The target is a peptidase M23 domain-containing protein from Pseudomonadota.

Target sequence: MQWLWPTQGTLLERFDPSDVTRKGIKIGGSAGQAVKAAEAGDVVYAGSGLLGYGRLIIIKHNQNYLSAYGHNRKLLVKEGDRVAKGARIAEMGSKGTGGAMLHFEIRRNGVPMDPLKVVRPSS

Starting nanobody binder: EVQLVESGGGVVQPGRSLRLSCAASGFTFSFSEMHWVRQAPGKGLEWIGNIKEDGTTNYNPSLKSLVTISRDDSTNTLYLQMNSLRAEDTAIYYCARAVPFYADLPPLERLAYWGKGTLVTVSS

Backbone model:
């Protein structure tokens, strides 16, 4: 797998496995900017029912890996959709009244991992 | 769209048994971890238990001897068997689907799709 950096912008927060709010990274940007699938896969969740994630997309890439895309202002895909790597899946939003940012996670078998170990910052 | 529809509720006498059903549609049921949750009048949500896609079950320790969760993947149906019902088992019973791969969260925090519930009243 070669993961794509999912949105333009700068790293705002790093992964910290001991902090429940840092189970991924936060990438800053502009409200409404494209959020893209970091790898090809199937959308297994698209909604806002998971506390602390806002409007959230989860993509399953294979038996072990998923990625999650939180705090979107608009979702462009739904559960059941197939997406290609780099497909536009959402518009960037914010967490509460803060500036625009994407919360991005990679999980192996449900366990959060540091995205920076497999994804390099680029646009 | 994801739909979860519970049925089988109603009025039942103490000491009796009751089986609830949950009809699932709009997703691949056989790959899904499913849960039962209840809410007694004036109380918070109480997790009953789950059944994983491989049939493995886990139960709230306080209810373990009273309930059995099962699934039928050929009919996309989740079941809750409750035995020796007591007045305190009066509640709305919900079927719920977990968000995939978020096992690091407590059960009630990772349930993203819920049915409307079915009322069970245990009364003489």
């Amino acid at each position: 797998m070669q993961w794509l950096w999912p949105t333009q912008g700068t790293l705002l927060e790093r992964f910290d496995p001991s902090d429940v709010t840092r189970k991924g990274i936060k990438i800053g940007g502009s409200a409404g900017q494209a959020v893209k699938a970091a790898e090809a896969g199937d959308v297994v969740y698209a909604g806002s029912g998971l506390l602390g994630y806002g409007r959230l997309i989860i993509i399953k890439h294979n038996q072990n890996y998923l990625s999650a895309y939180g705090h979107n202002r608009k979702l462009l895909v739904k559960e059941g959709d197939r997406v290609a790597k780099g497909a536009r899946i959402a518009e960037m939003g914010s967490k509460g009244t803060g500036g625009a940012m994407l919360h991005f996670e990679i999980r192996r078998n449900g366990v959060p991992m540091d995205p920076l170990k497999v994804v390099r910052p680029s646009s | 769209e994801v739909q979860l529809v519970e049925s089988g509720g109603g009025v039942v006498q103490p000491g009796r048994s009751l089986r609830l059903s949950c009809a699932a549609s709009g997703f691949t049921f056989s790959f899904s971890e499913m849960h039962w949750v209840r809410q007694a009048p004036g109380k918070g949500l109480e997790w009953i238990g789950n059944i994983k896609e491989d049939g493995t079950t886990n139960y709230n320790p306080s209810l373990k001897s009273l309930v059995t969760i099962s699934r039928d993947d050929s009919t996309n149906t989740l079941y809750l068997q409750m035995n020796s019902l007591r007045a305190e088992d009066t509640a709305i019973y919900y079927c719920a689907r977990a968000v995939p791969f978020y096992a690091d969260l407590p059960p009630l925090e990772r349930l993203a799709y819920w049915g409307k519930g079915t009322l069970v009243t245990v009364s003489s």

All structures and outcomes below are computed predictions, not experimental measurements.

## Step 1: F27M and Y102N

The starting binder is the first reference, the best design so far. Its F27, in CDR1, grazes target E79. Y102, in CDR3, nestles among target L50, Y53, I58 and R107 and hydrogen-bonds to E105.

The variant is predicted to bind worse. It has no reliable pose, plausibly because asparagine cannot fill the ring's largely hydrophobic site, though F27M may contribute.

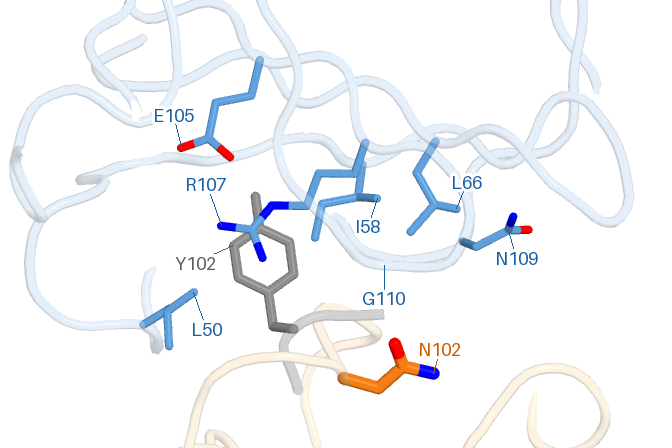
Y102N, with the old side chain in gray, the new in orange, and target residues including L50, I58 and E105 in blue. Throughout, dashed lines are the polar contacts of just the one model drawn; the text goes by what most predictions agree on, which may be fewer bonds.

## Step 2: D104S and Y113P

In the binder's CDR3, D104 forms a salt bridge with target R107, and Y113 rests on target Y45.

Predicted affinity falls, and the binder cannot be placed with confidence. Losing either the charge or the aromatic contact could be responsible.

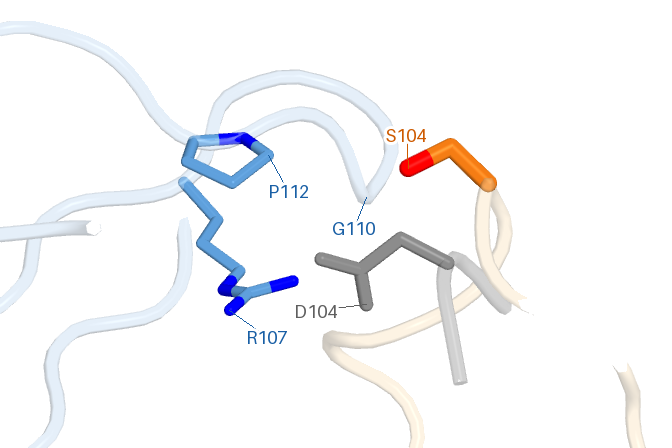
D104S beside target R107, G110 and P112.

## Step 3: Y102W and A112F

Both edits enlarge CDR3 side chains: Y102, which bonds to target E105, and A112, which touches target Y45.

The pair is computed to be unfavorable. No dependable pose emerges, so crowding and the loss of tyrosine's hydroxyl are only possible explanations.

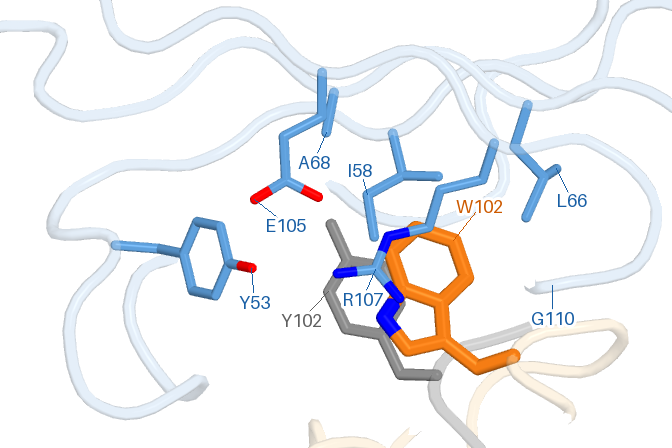
Y102W among target Y53, I58, E105 and R107.

## Step 4: Y102I and D104G

These edits replace the binder's ring beside target L50, Y53 and I58, and the acid paired with target R107.

Binding is predicted to be worse, with no convincing pose. Neither new side chain can hydrogen-bond or carry charge, which may cost the loop two polar anchors.

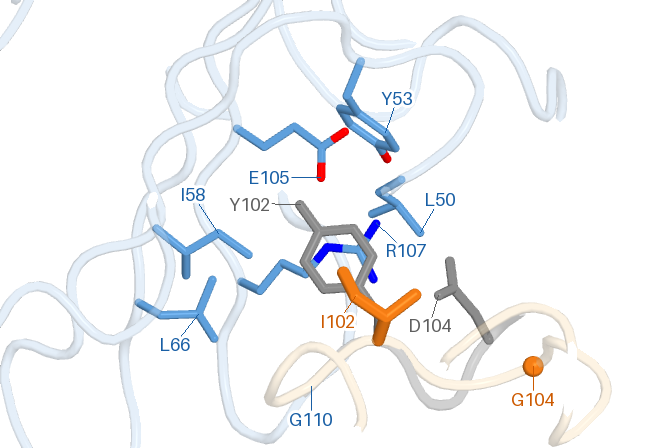
Y102I and D104G near target L50, Y53, E105 and R107.

## Step 5: S32Y and A112V

Binder S32, in CDR1, has no consistent contact with the target, while A112 touches only target Y45.

Predicted affinity rises sharply, and this variant becomes the reference. Y32 hydrogen-bonds to target E79 and the backbone of target V44, and V112 covers target Y45, G49 and L50. Both larger side chains seem to bridge gaps, though this step cannot divide the credit.

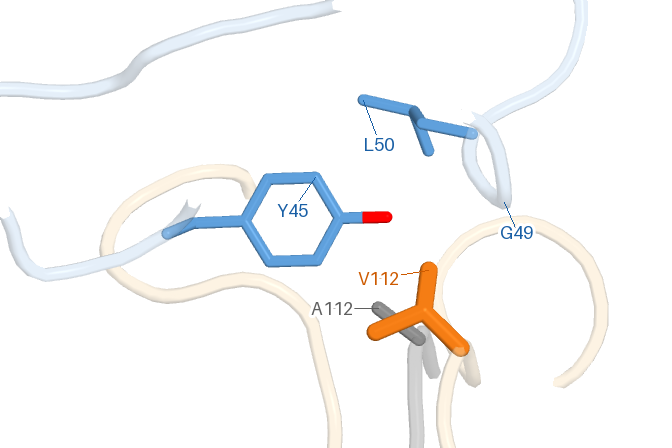
A112V against target Y45, G49 and L50.

## Step 6: Y32F and V112L

The binder loses the Y32 hydroxyl that bonds to target V44 and E79, and V112, on target Y45, G49 and L50, grows by one carbon.

This variant is predicted to bind much worse. F32 leans on target V44 without either hydrogen bond, and L112 misses target L50. Among other shifts, binder Y113 leaves target Y45. The missing bonds are a likely cause, although leucine may also fit poorly.

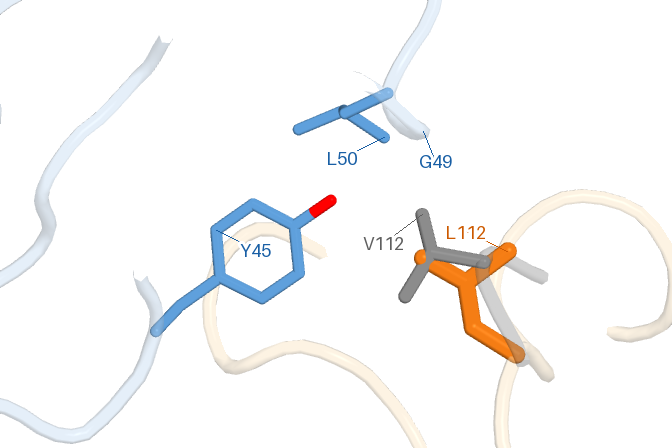
V112L beside target Y45, G49 and L50.

## Step 7: R97H and V99W

Early in CDR3, R97 makes a salt bridge with target E79, and V99 sits against target L50.

The edits are computed to be strongly unfavorable, leaving no trustworthy pose. Histidine, shorter and mostly neutral, probably cannot sustain the bridge, and tryptophan may be too bulky.

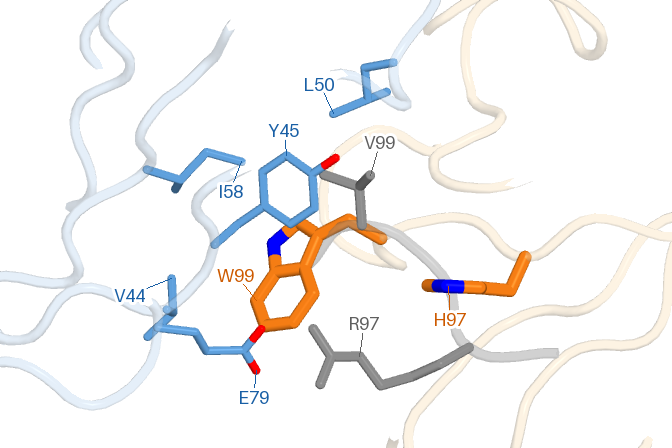
R97H and V99W near target Y45, L50 and E79.

## Step 8: V112N and Y113P

Binder V112 and Y113 both lie on target Y45, with the valine also reaching target G49 and L50.

Predicted affinity falls steeply. Neither new residue holds a steady contact, suggesting that this nonpolar patch is poorly served by an amide, a backbone-constraining proline, or both.

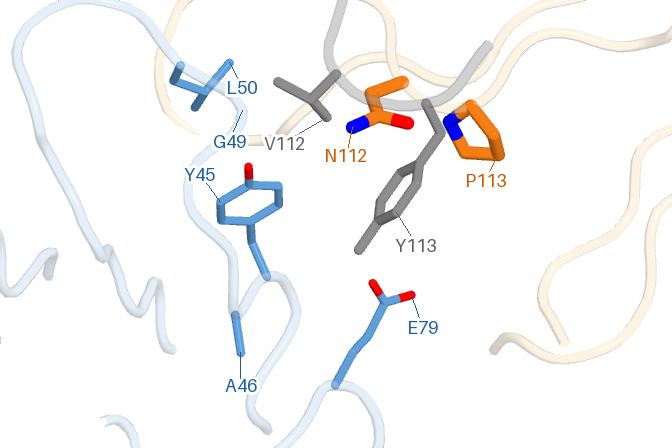
V112N and Y113P with target Y45, G49 and L50.

## Step 9: V99T and D104L

In the current reference, V99 touches target L50, and D104 pairs with both K23 and R107 of the target.

The result is predicted to bind far worse. T99 contacts target Y45 and L50, while L104 meets target V20 and K23 without salt bridges. Binder Y102 also slips off target L50 and Y53, so lost charge pairing and a displaced loop may both matter.

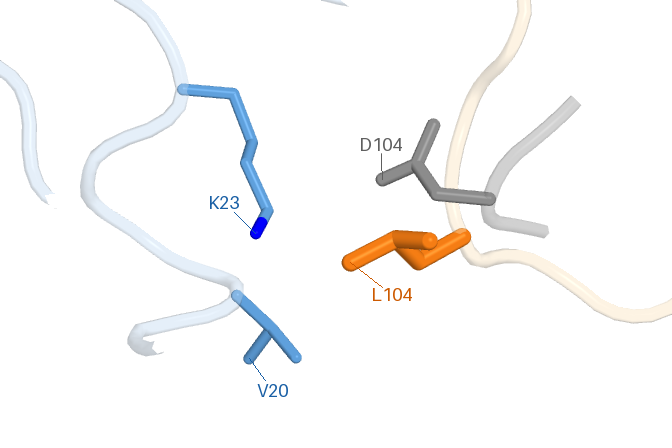
D104L near target V20 and K23, with the old binder laid onto the new pose.

## Step 10: D54G and F101G

Binder D54, in CDR2, makes no lasting target contact. F101, in CDR3, lies against target K60 and L66.

Removing both side chains is computed to be highly favorable, and the variant becomes the reference. G54 still has no steady partner, but the backbone of G101 hydrogen-bonds to target R107. Glycine may let the loop settle closer, although an indirect benefit from D54G cannot be excluded.

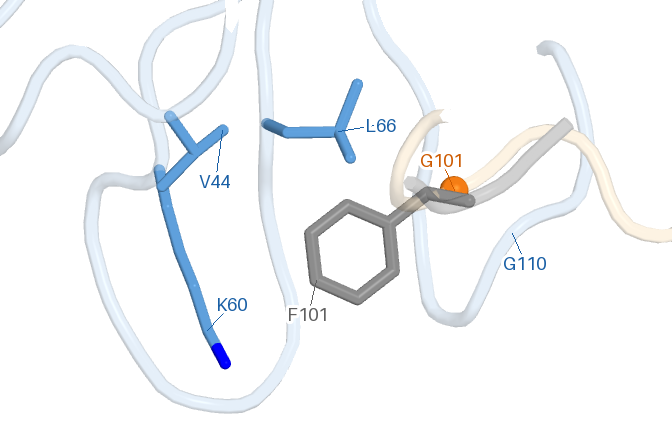
F101G near target V44, K60, L66 and G110.

## Step 11: D104E and V112A

The binder's acid facing target R107 is lengthened, and its valine on target Y45, G49 and L50 is trimmed.

Predicted affinity is essentially unchanged, so the reference stays. E104 keeps the salt bridge. A112 loses target L50, while binder V99 picks up target Y45. Unless the edits offset each other, charge matters more than length at 104, and Y32 probably supplies much of the gain in step 5.

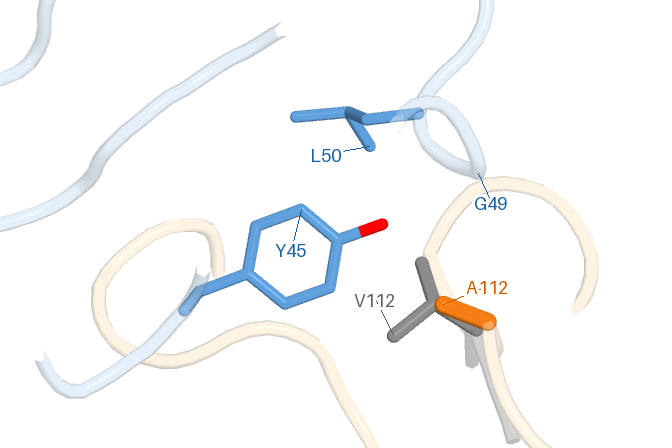
V112A beside target Y45, G49 and L50.

## Step 12: G101Q and V112W

Binder G101 bonds through its backbone to target R107, and V112 occupies the patch around target Y45.

Enlarging both makes predicted affinity fall a long way. With no credible pose, the cause is uncertain, but either side chain could obstruct a close approach.

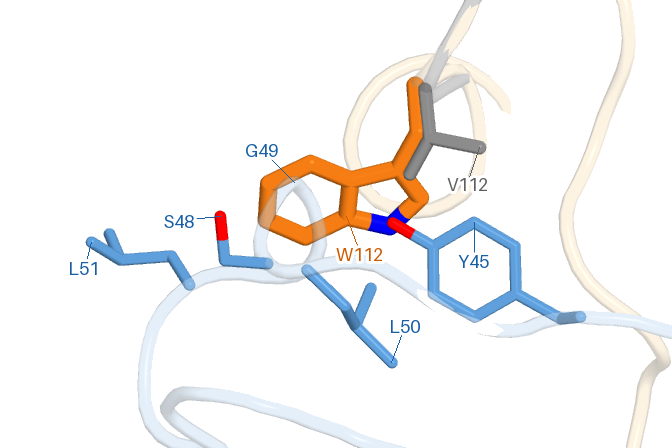
V112W near target Y45, G49 and L50, with the variant laid onto the earlier design's pose.

## Step 13: V99P and A103V

Within CDR3, V99 contacts target L50, whereas A103 has no stable partner.

This combination is predicted to bind much worse. P99 touches target Y45 and L50, and V103 brushes target G110, so the contacts do not explain the loss. Proline may distort the loop's backbone.

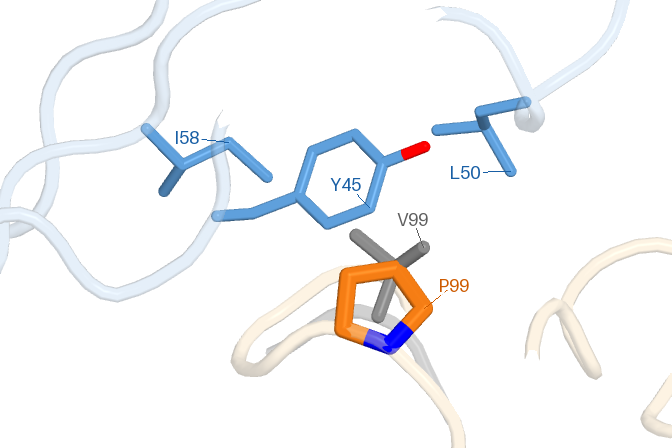
V99P beside target Y45, L50 and I58.

## Step 14: R97Y and G101S

These edits alter two polar links from CDR3: R97 to target E79, and the G101 backbone to target R107.

They are computed to be very unfavorable, and the pose is unresolved. Tyrosine lacks the charge for a salt bridge, and even serine may disfavor a loop shape open to glycine.

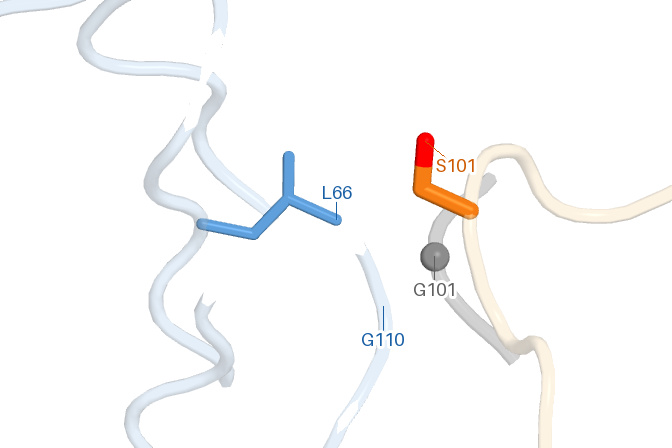
G101S near target L66 and G110.

## Step 15: Y102I and L105P

Binder Y102 fills its site around target I58 and bonds to target E105. L105, also in CDR3, only skims target L50.

Predicted affinity falls. I102 retains target L50, Y53, I58 and R107 but loses E105, while binder G101, V112 and Y113 each lose a contact. Hydrophobic packing alone seems not to replace tyrosine, though proline could also be shifting the loop.

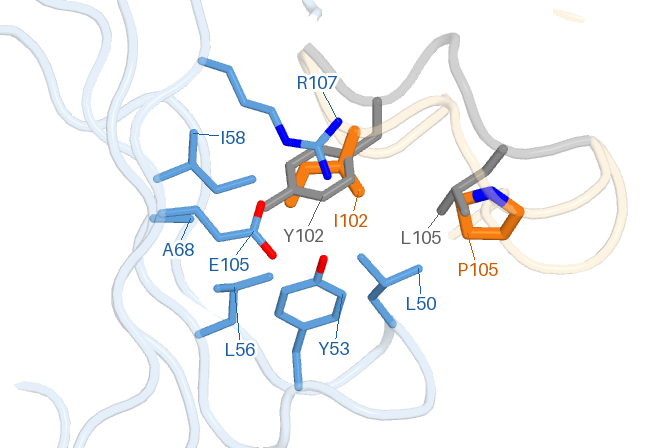
Y102I and L105P among target L50, Y53, I58 and E105.

## Step 16: V99I and A103V

Binder V99, on target L50, gains one carbon, and the unengaged A103 again becomes valine.

The variant is predicted to bind better and becomes the reference. I99 spans target Y45, L50 and I58, and V103 settles on target G110. Step 13 shares A103V, so isoleucine clearly outranks proline at 99, probably by filling hydrophobic space without constraining the backbone. The gain over the previous reference could come from either edit.

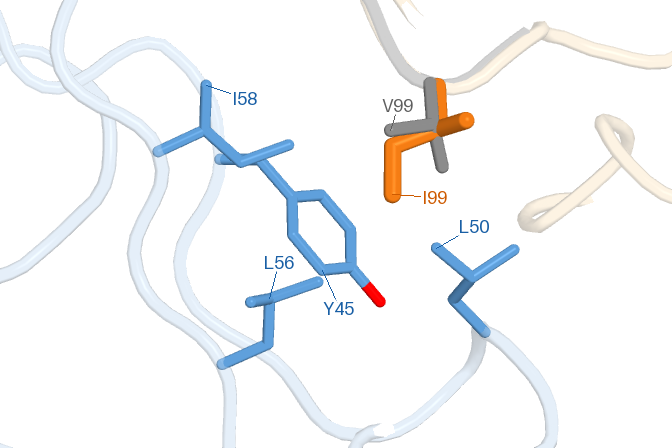
V99I against target Y45, L50, L56 and I58.

## Step 17: Y102K and D104R

Positive charges replace binder Y102, bonded to target E105, and D104, which pairs with target R107 and touches target P112.

Predicted affinity falls heavily, and no reliable pose is found. Arginine is likely repelled by target R107, and lysine is probably a poor substitute for a packed ring.

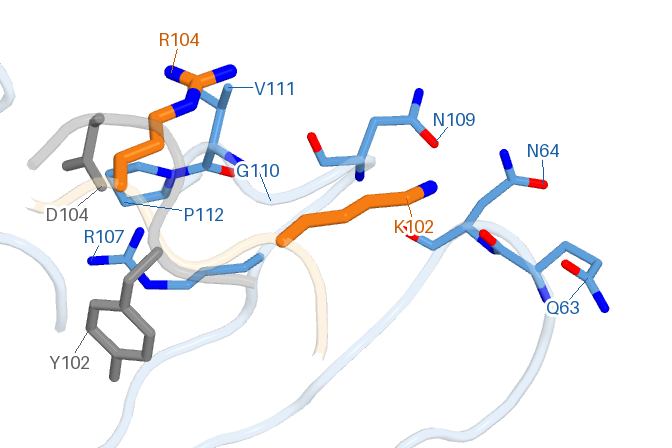
Y102K and D104R near target R107, G110 and P112, with the variant laid onto the earlier design's pose.

## The best design and what the target favors

The best design is that of step 16, predicted to bind far better than the start, with a confidently modelled interface. It carries S32Y, D54G, V99I, F101G, A103V and A112V.

Final sequence: EVQLVESGGGVVQPGRSLRLSCAASGFTFSFYEMHWVRQAPGKGLEWIGNIKEGGTTNYNPSLKSLVTISRDDSTNTLYLQMNSLRAEDTAIYYCARAIPGYVDLPPLERLVYWGKGTLVTVSS

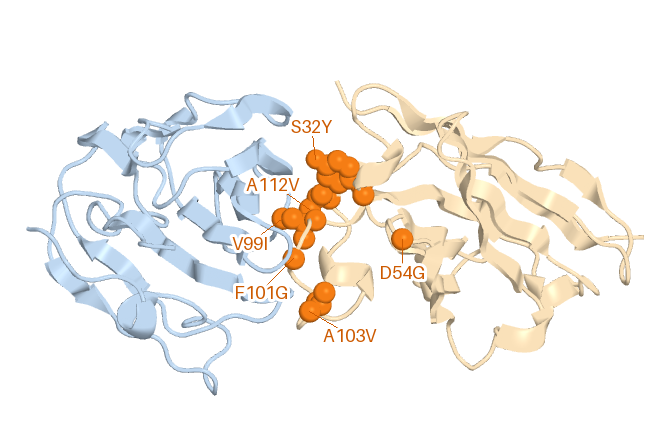
The final complex, with the target in pale blue, the binder in pale orange, and side chains that differ from the start as orange spheres.

The predictions favor a CDR3 that covers the target's hydrophobic Y45, L50 and I58. That means isoleucine at binder position 99, a compact valine or alanine at 112, and tyrosines at 102 and 113. Binder P100 and V103 extend the packing to target V44 and G110.

Around this patch, they favor matched polar partners. Tyrosine at 32 and arginine at 97 engage target E79, and the hydroxyl of binder Y102 reaches target E105. Glycine at 101 and an acid at 104 hold target R107.

Since every step pairs two edits, the cautions for single positions are inferences. The predictions argue against removing the hydroxyl at 32, replacing the tyrosine at 102, losing the charge at 97 or 104, adding a side chain at 101, placing bulky aromatics at 99 or 112, and introducing proline at 99 or 113.